The surface this binder covers on N(4)-acetylcytidine amidohydrolase, from Gammaproteobacteria, is mostly loop: a nonpolar stretch near the N-terminus, an acidic loop carrying a histidine, and parts of neighboring strands. The binder is a nanobody, numbered sequentially rather than by an antibody scheme. All structures and binding outcomes here are computed predictions, not measurements.

Target sequence: MASTAIVPTDITFFERLIPSILAGIKVITIRDEAESHYKPNTIVDLLSNEHGTYYGKLQIISVSPLNFNEINEFHAQQEGMNLPTLKALIKDIYPTTENLYLIEYKLIQ

Starting binder: QVQLQESGGGLVQAGGSLRLSCAASGSISSFKMITWYRQAPGKQREWVATMNIRGQIFYASSVEGRFTLSRDNAKNTVYLQMNSLKPEDTAVYYCNLRQLGYRYWGQGTQVTVSS

Computed backbone of the complex, before any changes:
Amino acid sequence: MASTAIVPTDITFFERLIPSILAGIKVITIRDEAESHYKPNTIVDLLSNEHGTYYGKLQIISVSPLNFNEINEFHAQQEGMNLPTLKALIKDIYPTTENLYLIEYKLIQ
Amino acid sequence: QVQLQESGGGLVQAGGSLRLSCAASGSISSFKMITWYRQAPGKQREWVATMNIRGQIFYASSVEGRFTLSRDNAKNTVYLQMNSLKPEDTAVYYCNLRQLGYRYWGQGTQVTVSS
């Protein structure tokens, strides 16, 4: 039996982050391994965490490992927030996880 | 308010099977993500399996082919069927639910696999 890898069809964000994604300001997301299976050059639906509302489509550009200690000002710029805010958000979401994944995407209009 | 209760853990011999349950109560959304994590003594919590908001299922490589995640929507319960258990699977297993922008954790259920 051949096993076929499932390609994710969606990616979700908090509603408050959606405007910055649609403006092209927030171009990365940092996730743990549970959400690390995106494939470069695939297209996913942009949905909200709160209601599953569809806001458009993103093309996945890259997925790469990122240790929490490697998060820096460049990542903060790509997230559209300052570095202390970004690190606090990630610790709130992933309080015990050091091994994260950097997912780069672009909006498809 | 959402509360999660894991159950189904216990002691089992290597090669055996267990089925874990994560029962959710309270206001449960149809737009939810369910994740199982586990933590062995002295180790960081590790990801096991996820059912995403659209029902796609993903597994960690260490459990793929042995564990199966499923859902019974009528009971607001998610199951983790664990087959071909190994001593390395010994851990406290935690269920996590994400909905409406919030994350909820259960208290965990102990799985111990003896050789």

Each variant is compared with the parent sequence, the best design up to that point.

## Variant 1: F58P

The binder's Phe58, in CDR2, rests against the target's Ile6, Pro8 and His37. When introduced into this binder, F58P greatly impairs predicted binding. No reliable pose emerges; proline probably removes packing and distorts the backbone.

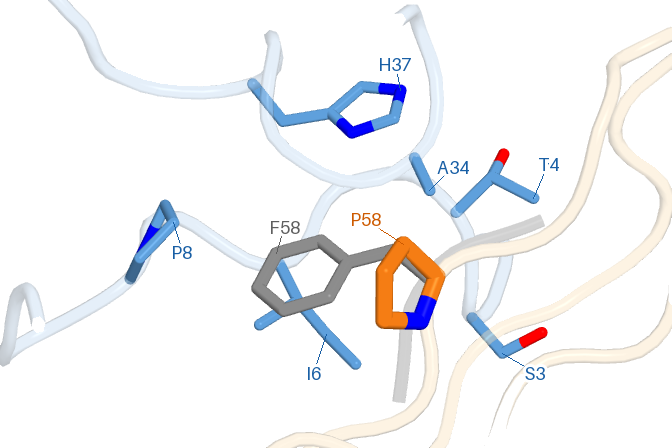
F58P near the target's Ile6, Pro8 and His37, with the old side chain gray, the new one orange and target residues blue. Throughout, dashed lines are the polar contacts of just the one model drawn; only those that persist from model to model count as bonds in the text.

## Variant 2: F58Y

F58Y adds a hydroxyl to the same ring. In silico, affinity declines sharply. The complex is again too uncertain to interpret, though a hydroxyl may suit this largely nonpolar patch poorly.

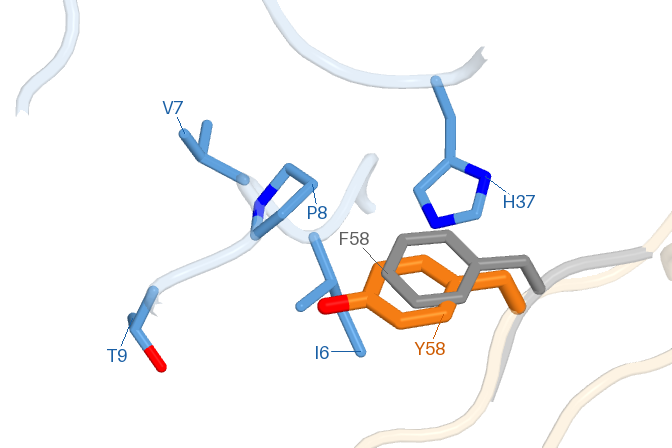
F58Y beside the target's Ile6, Pro8 and His37.

## Variant 3: N52Y/R98K

The binder's Asn52 (CDR2) grazes the target's Asp10. Its Arg98 (CDR3) hydrogen-bonds to the target's Thr12 and forms a salt bridge with Glu35, close to the like-charged Arg31. The pair outperforms the parent sequence in prediction and is carried forward.

Tyr52 packs against the target's Pro8 and Tyr38 and hydrogen-bonds to His37 and the Ala34 backbone. Lys98 keeps the salt bridge but loses the Thr12 bond. Filling space with tyrosine plausibly helps, though the edits are not separated here.

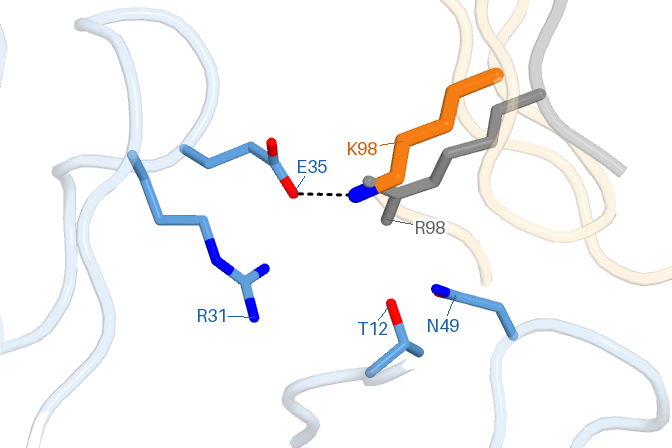
R98K among the target's Thr12, Arg31 and Glu35.

## Variant 4: Q99H

The binder's Gln99, in CDR3, has no lasting target contact. Q99H improves predicted binding and joins the parent sequence. Histidine has no lasting contact either. The binder's Gln56 regains a hydrogen bond to the target's Thr9, but the cause of the improvement is unclear.

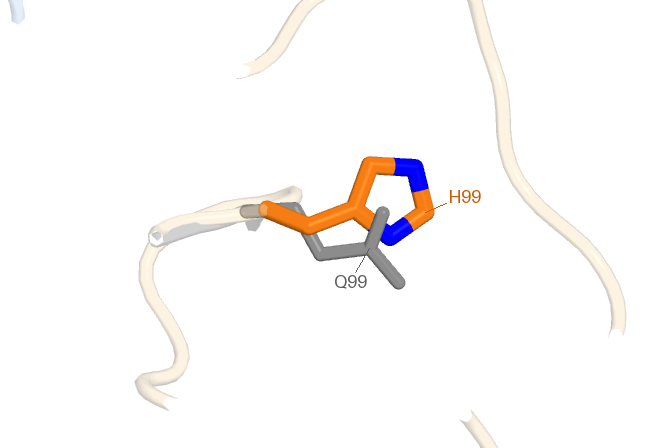
Q99H, with no target residue close enough to draw.

## Variant 5: K98L/R103Y

The binder's Lys98 and Arg103, both in CDR3, form salt bridges with the target's Glu35. Modelled in complex, K98L/R103Y seems no different as a binder, so the parent sequence stays. Leu98 meets the target's Asn49, and Tyr103 lies against Phe14 and Ile93. New packing may offset the lost bridges.

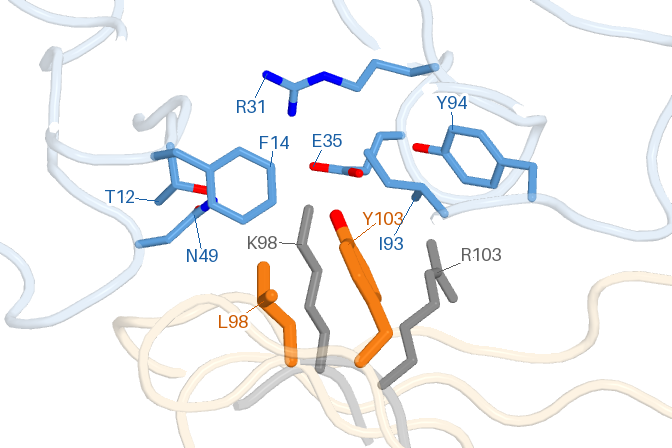
K98L/R103Y with the target's Phe14, Glu35, Asn49 and Ile93.

## Variant 6: M33Q/F58N

The binder's Met33 (CDR1) leans on the target's Glu35, while its Phe58 covers Ile6, Val7, Pro8 and His37. M33Q/F58N reduces predicted affinity. Gln33 only brushes Glu35; Asn58 hydrogen-bonds to the Ile6 backbone but leaves Pro8 and His37. Either loss of packing could be responsible.

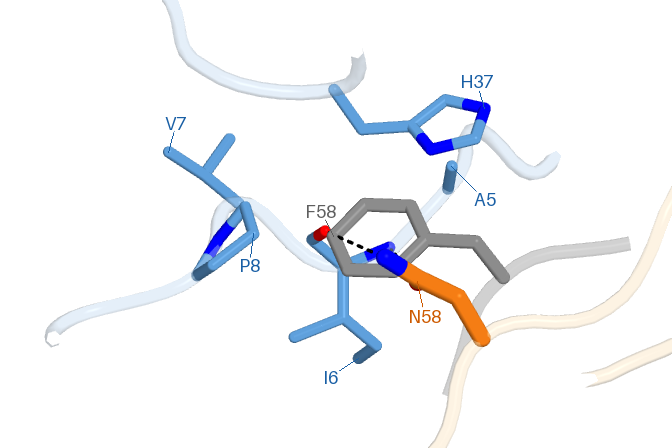
F58N near the target's Ala5, Ile6, Pro8 and His37.

## Variant 7: I53V

The binder's Ile53, in CDR2, touches the target's Asp10. I53V has no appreciable effect on predicted binding and is not kept. Valine makes the same contact, suggesting the extra carbon is dispensable.

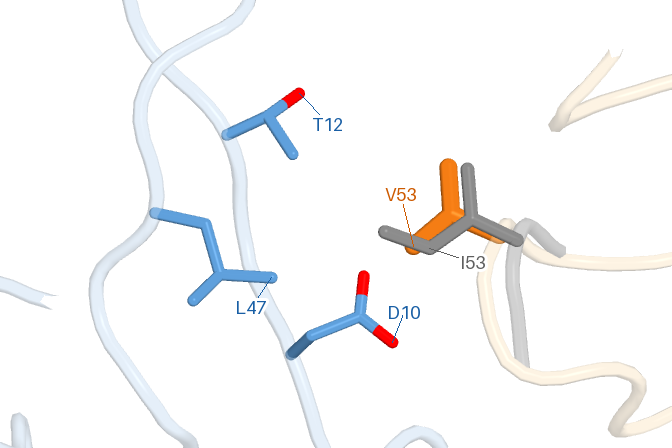
I53V beside the target's Asp10, Thr12 and Leu47.

## Variant 8: F58Y

F58Y now enters the updated parent sequence, where Phe58 spans the target's Ile6 to Pro8 and His37. Computed affinity declines. Tyrosine hydrogen-bonds to the Ile6 backbone and loses Val7. The bond may not repay the cost of stripping water from the hydroxyl.

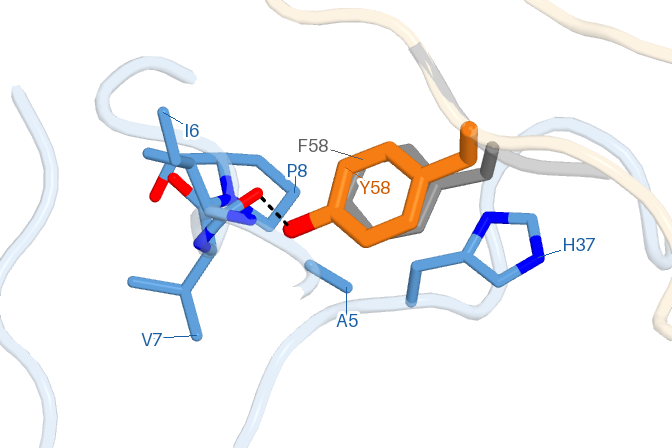
F58Y with the target's Ile6, Val7, Pro8 and His37.

## Variant 9: T35E/Y52T

The binder's Thr35 (CDR1) grazes the target's Ala34; its Tyr52 contacts Pro8, Ala34, Glu35, His37 and Tyr38. This variant falls far below the parent sequence in prediction, without a dependable pose. Losing the ring and adding negative charge near an acidic loop could both hurt.

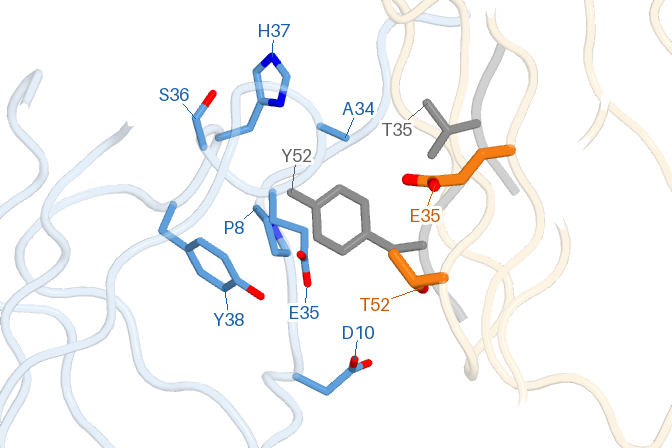
T35E/Y52T near the target's Ala34, Glu35, His37 and Tyr38.

## Variant 10: F31Y/F58E

The binder's Phe31 (CDR1) lies against the target's Thr12, Asn49 and Gly52, and its Phe58 covers the N-terminal patch. F31Y/F58E severely impairs predicted binding. Tyr31 shifts to the target's His51 and Gly52, and Glu58 hardly reaches the patch. Charge on a nonpolar surface is a likely cost, though F31Y may contribute.

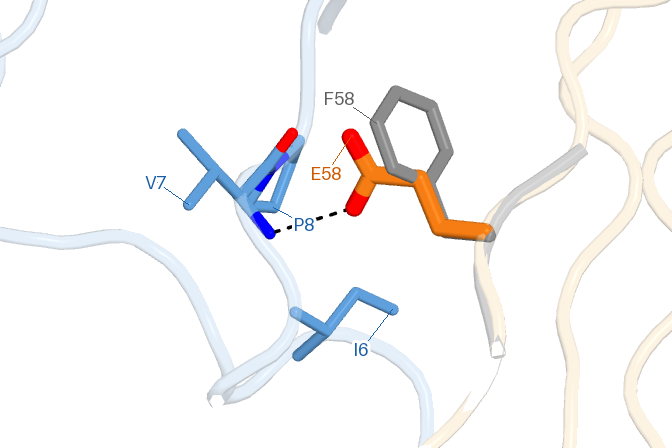
F58E near the target's Ile6, Val7 and Pro8, with the old binder laid onto the new pose.

## Variant 11: M33K

The binder's Met33 packs against the target's Glu35. In the model, M33K seems a much weaker binder. Lysine forms a salt bridge with Glu35 but sits near the target's Arg31, and the binder's Arg103 loses its own bridge. Positive charge may be overcrowded here.

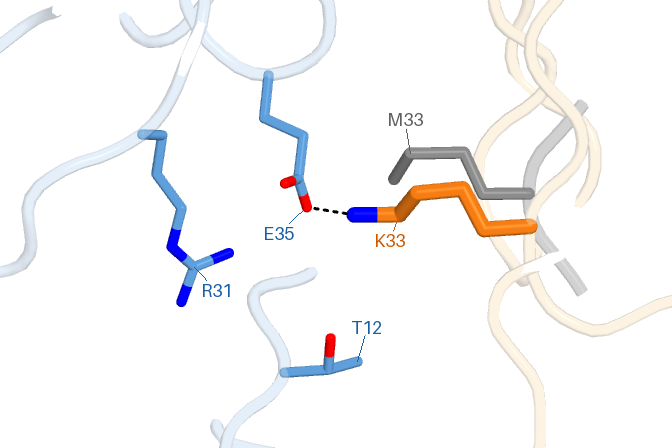
M33K with the target's Thr12, Arg31 and Glu35.

## Variant 12: Y52F

Y52F removes the hydroxyl from the binder's Tyr52, which hydrogen-bonds to the target's His37 and Ala34 backbone. The substitution reduces predicted affinity. Phenylalanine retains only the contact with the target's Pro8, suggesting that the hydroxyl helps seat the ring.

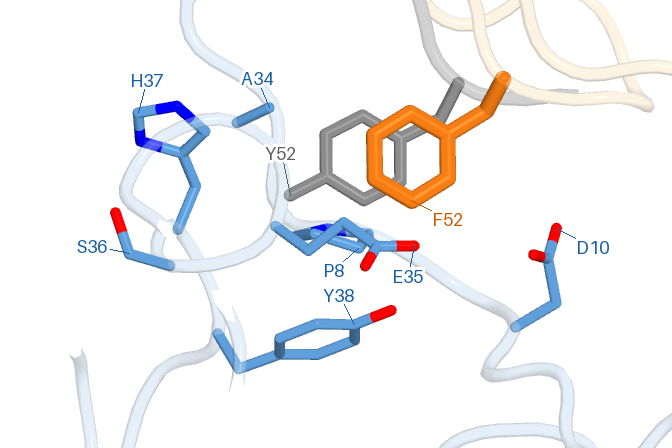
Y52F among the target's Pro8, Ala34, His37 and Tyr38.

## Variant 13: Y52S/Q56N

The binder's Tyr52 links the target's Pro8 with the acidic loop; its Gln56 (CDR2) touches Ile6 and hydrogen-bonds to Thr9. Together, these edits greatly impair predicted binding. Ser52 makes no stable contact, and Asn56 keeps Ile6 but loses Thr9. Both are probably too short.

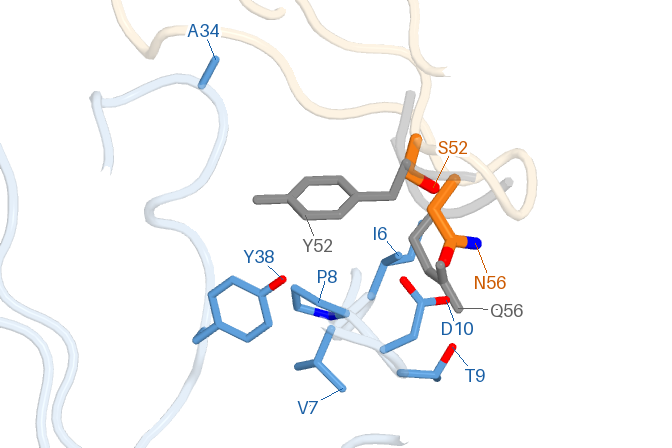
Y52S/Q56N near the target's Ile6, Pro8, Thr9 and Tyr38.

## Variant 14: F58V

F58V shrinks the binder's side chain over the target's Ile6, Val7, Pro8 and His37. In silico, affinity is on par with the parent sequence, which stays. Valine still packs against Pro8 and His37, so nonpolar character seems to matter more than aromaticity.

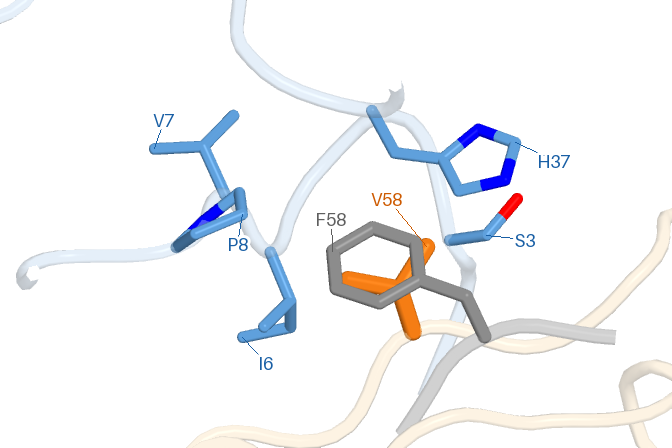
F58V with the target's Ile6, Val7, Pro8 and His37.

## Variant 15: K98E/L100Q

The binder's Lys98 pairs with the target's Glu35, and its Leu100 (CDR3) rests on Glu50. The variant roughly matches the parent sequence in prediction and is not adopted. Glu98 faces the like-charged Glu35, while Gln100 adds a hydrogen bond to the Glu50 backbone. Either the changes offset each other or the bridge contributes little.

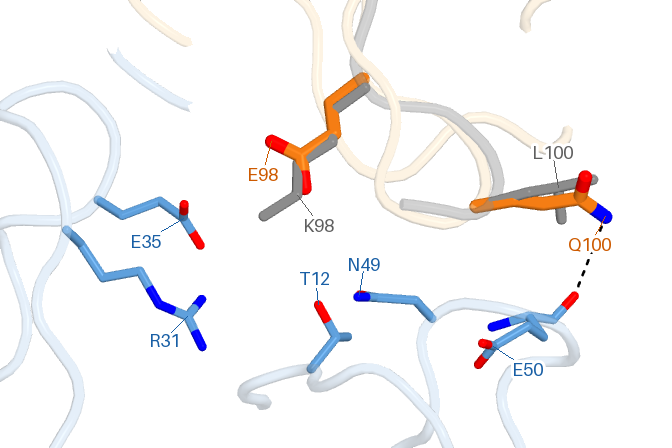
K98E/L100Q near the target's Arg31, Glu35 and Glu50.

## Variant 16: R54T

The binder's Arg54, in CDR2, hydrogen-bonds to the target's Thr9, lies along Asp10 and forms a salt bridge with Asp45. R54T impairs predicted binding. Threonine only skims Thr9 and Asp10, apparently lacking the reach and charge these aspartates favor.

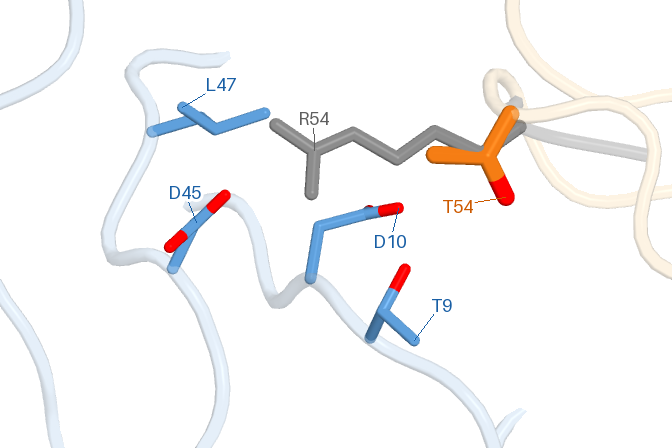
R54T beside the target's Thr9, Asp10 and Asp45.

## Variant 17: G101M

The binder's Gly101, in CDR3, lightly touches the target's Phe14 and Asn49. Modelled in complex, G101M seems a stronger binder and is carried forward. Methionine merely grazes Phe14, while the binder's Tyr52 and Arg54 rearrange their contacts. The benefit may be indirect, perhaps through restraining the loop.

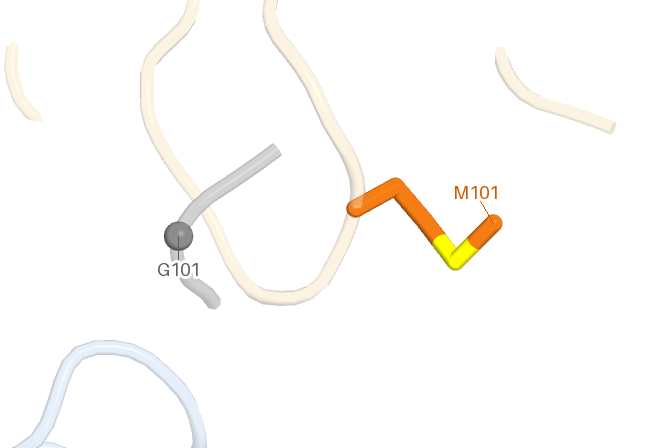
G101M, with the old binder laid onto the new pose and no target residue close enough to draw.

## Variant 18: M33K

M33K now enters the parent sequence carrying Met101, where Met33 still rests on the target's Glu35. The substitution reduces predicted affinity. Lysine again bridges to Glu35 near the target's Arg31, and the binder's Tyr52 loses hold of His37. The salt bridge apparently fails to cover these costs.

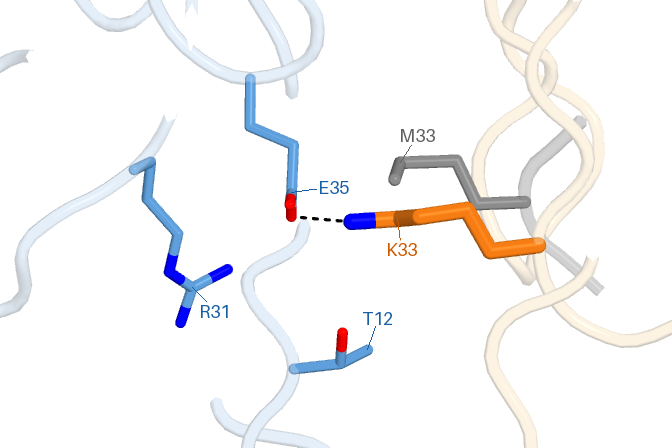
M33K near the target's Arg31 and Glu35.

## Variant 19: Y102K

The binder's Tyr102, in CDR3, has no persistent target contact. Y102K impairs predicted binding. Lysine just brushes the target's Phe14, and contacts shift elsewhere without clearly explaining the decline.

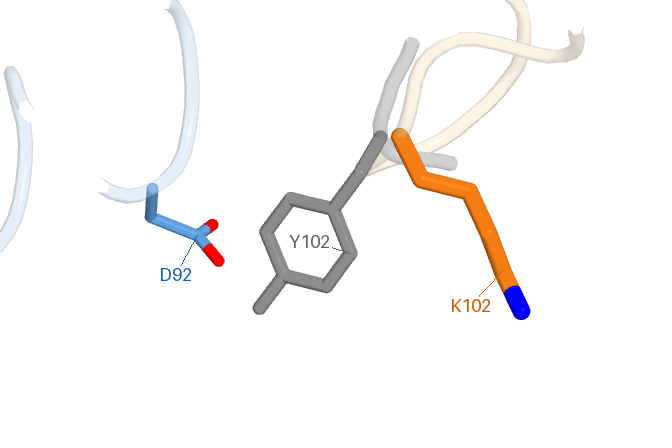
Y102K with the target's Asp92.

## What this target favors

The best design overall is variant 17, carrying N52Y/R98K/Q99H/G101M. It is predicted to bind far better than the starting binder, with a confidently modelled interface.

Final binder: QVQLQESGGGLVQAGGSLRLSCAASGSISSFKMITWYRQAPGKQREWVATMYIRGQIFYASSVEGRFTLSRDNAKNTVYLQMNSLKPEDTAVYYCNLKHLMYRYWGQGTQVTVSS

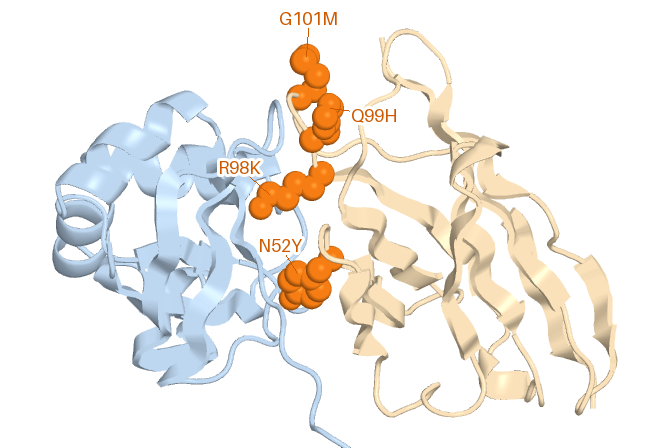
The final complex, with the target pale blue, the binder pale orange and side chains that differ from the start as orange spheres.

The predictions favor an interface carried largely by CDR2. Binder position 52 prefers tyrosine, supplying both a ring against the target's Pro8 and Tyr38 and a hydrogen bond to His37. Position 54 favors a long, positive side chain reaching the target's Asp10 and Asp45. Position 58 favors a nonpolar one, phenylalanine or valine, against the target's Pro8 and His37. In the final model, the binder's framework Tyr37 and Trp47 also hold the acidic loop, though neither is varied.

Beside the target's Glu35, the predictions prefer uncharged methionine at binder position 33, while the salt bridges from positions 98 and 103 appear replaceable alongside other edits. They also favor the binder's His99, Met101 and Tyr102, for reasons direct contacts do not reveal.

The changes to avoid, by these predictions, are proline or polar groups at binder position 58, shorter or hydroxyl-free side chains at 52, threonine at 54, and lysine at 33 or 102.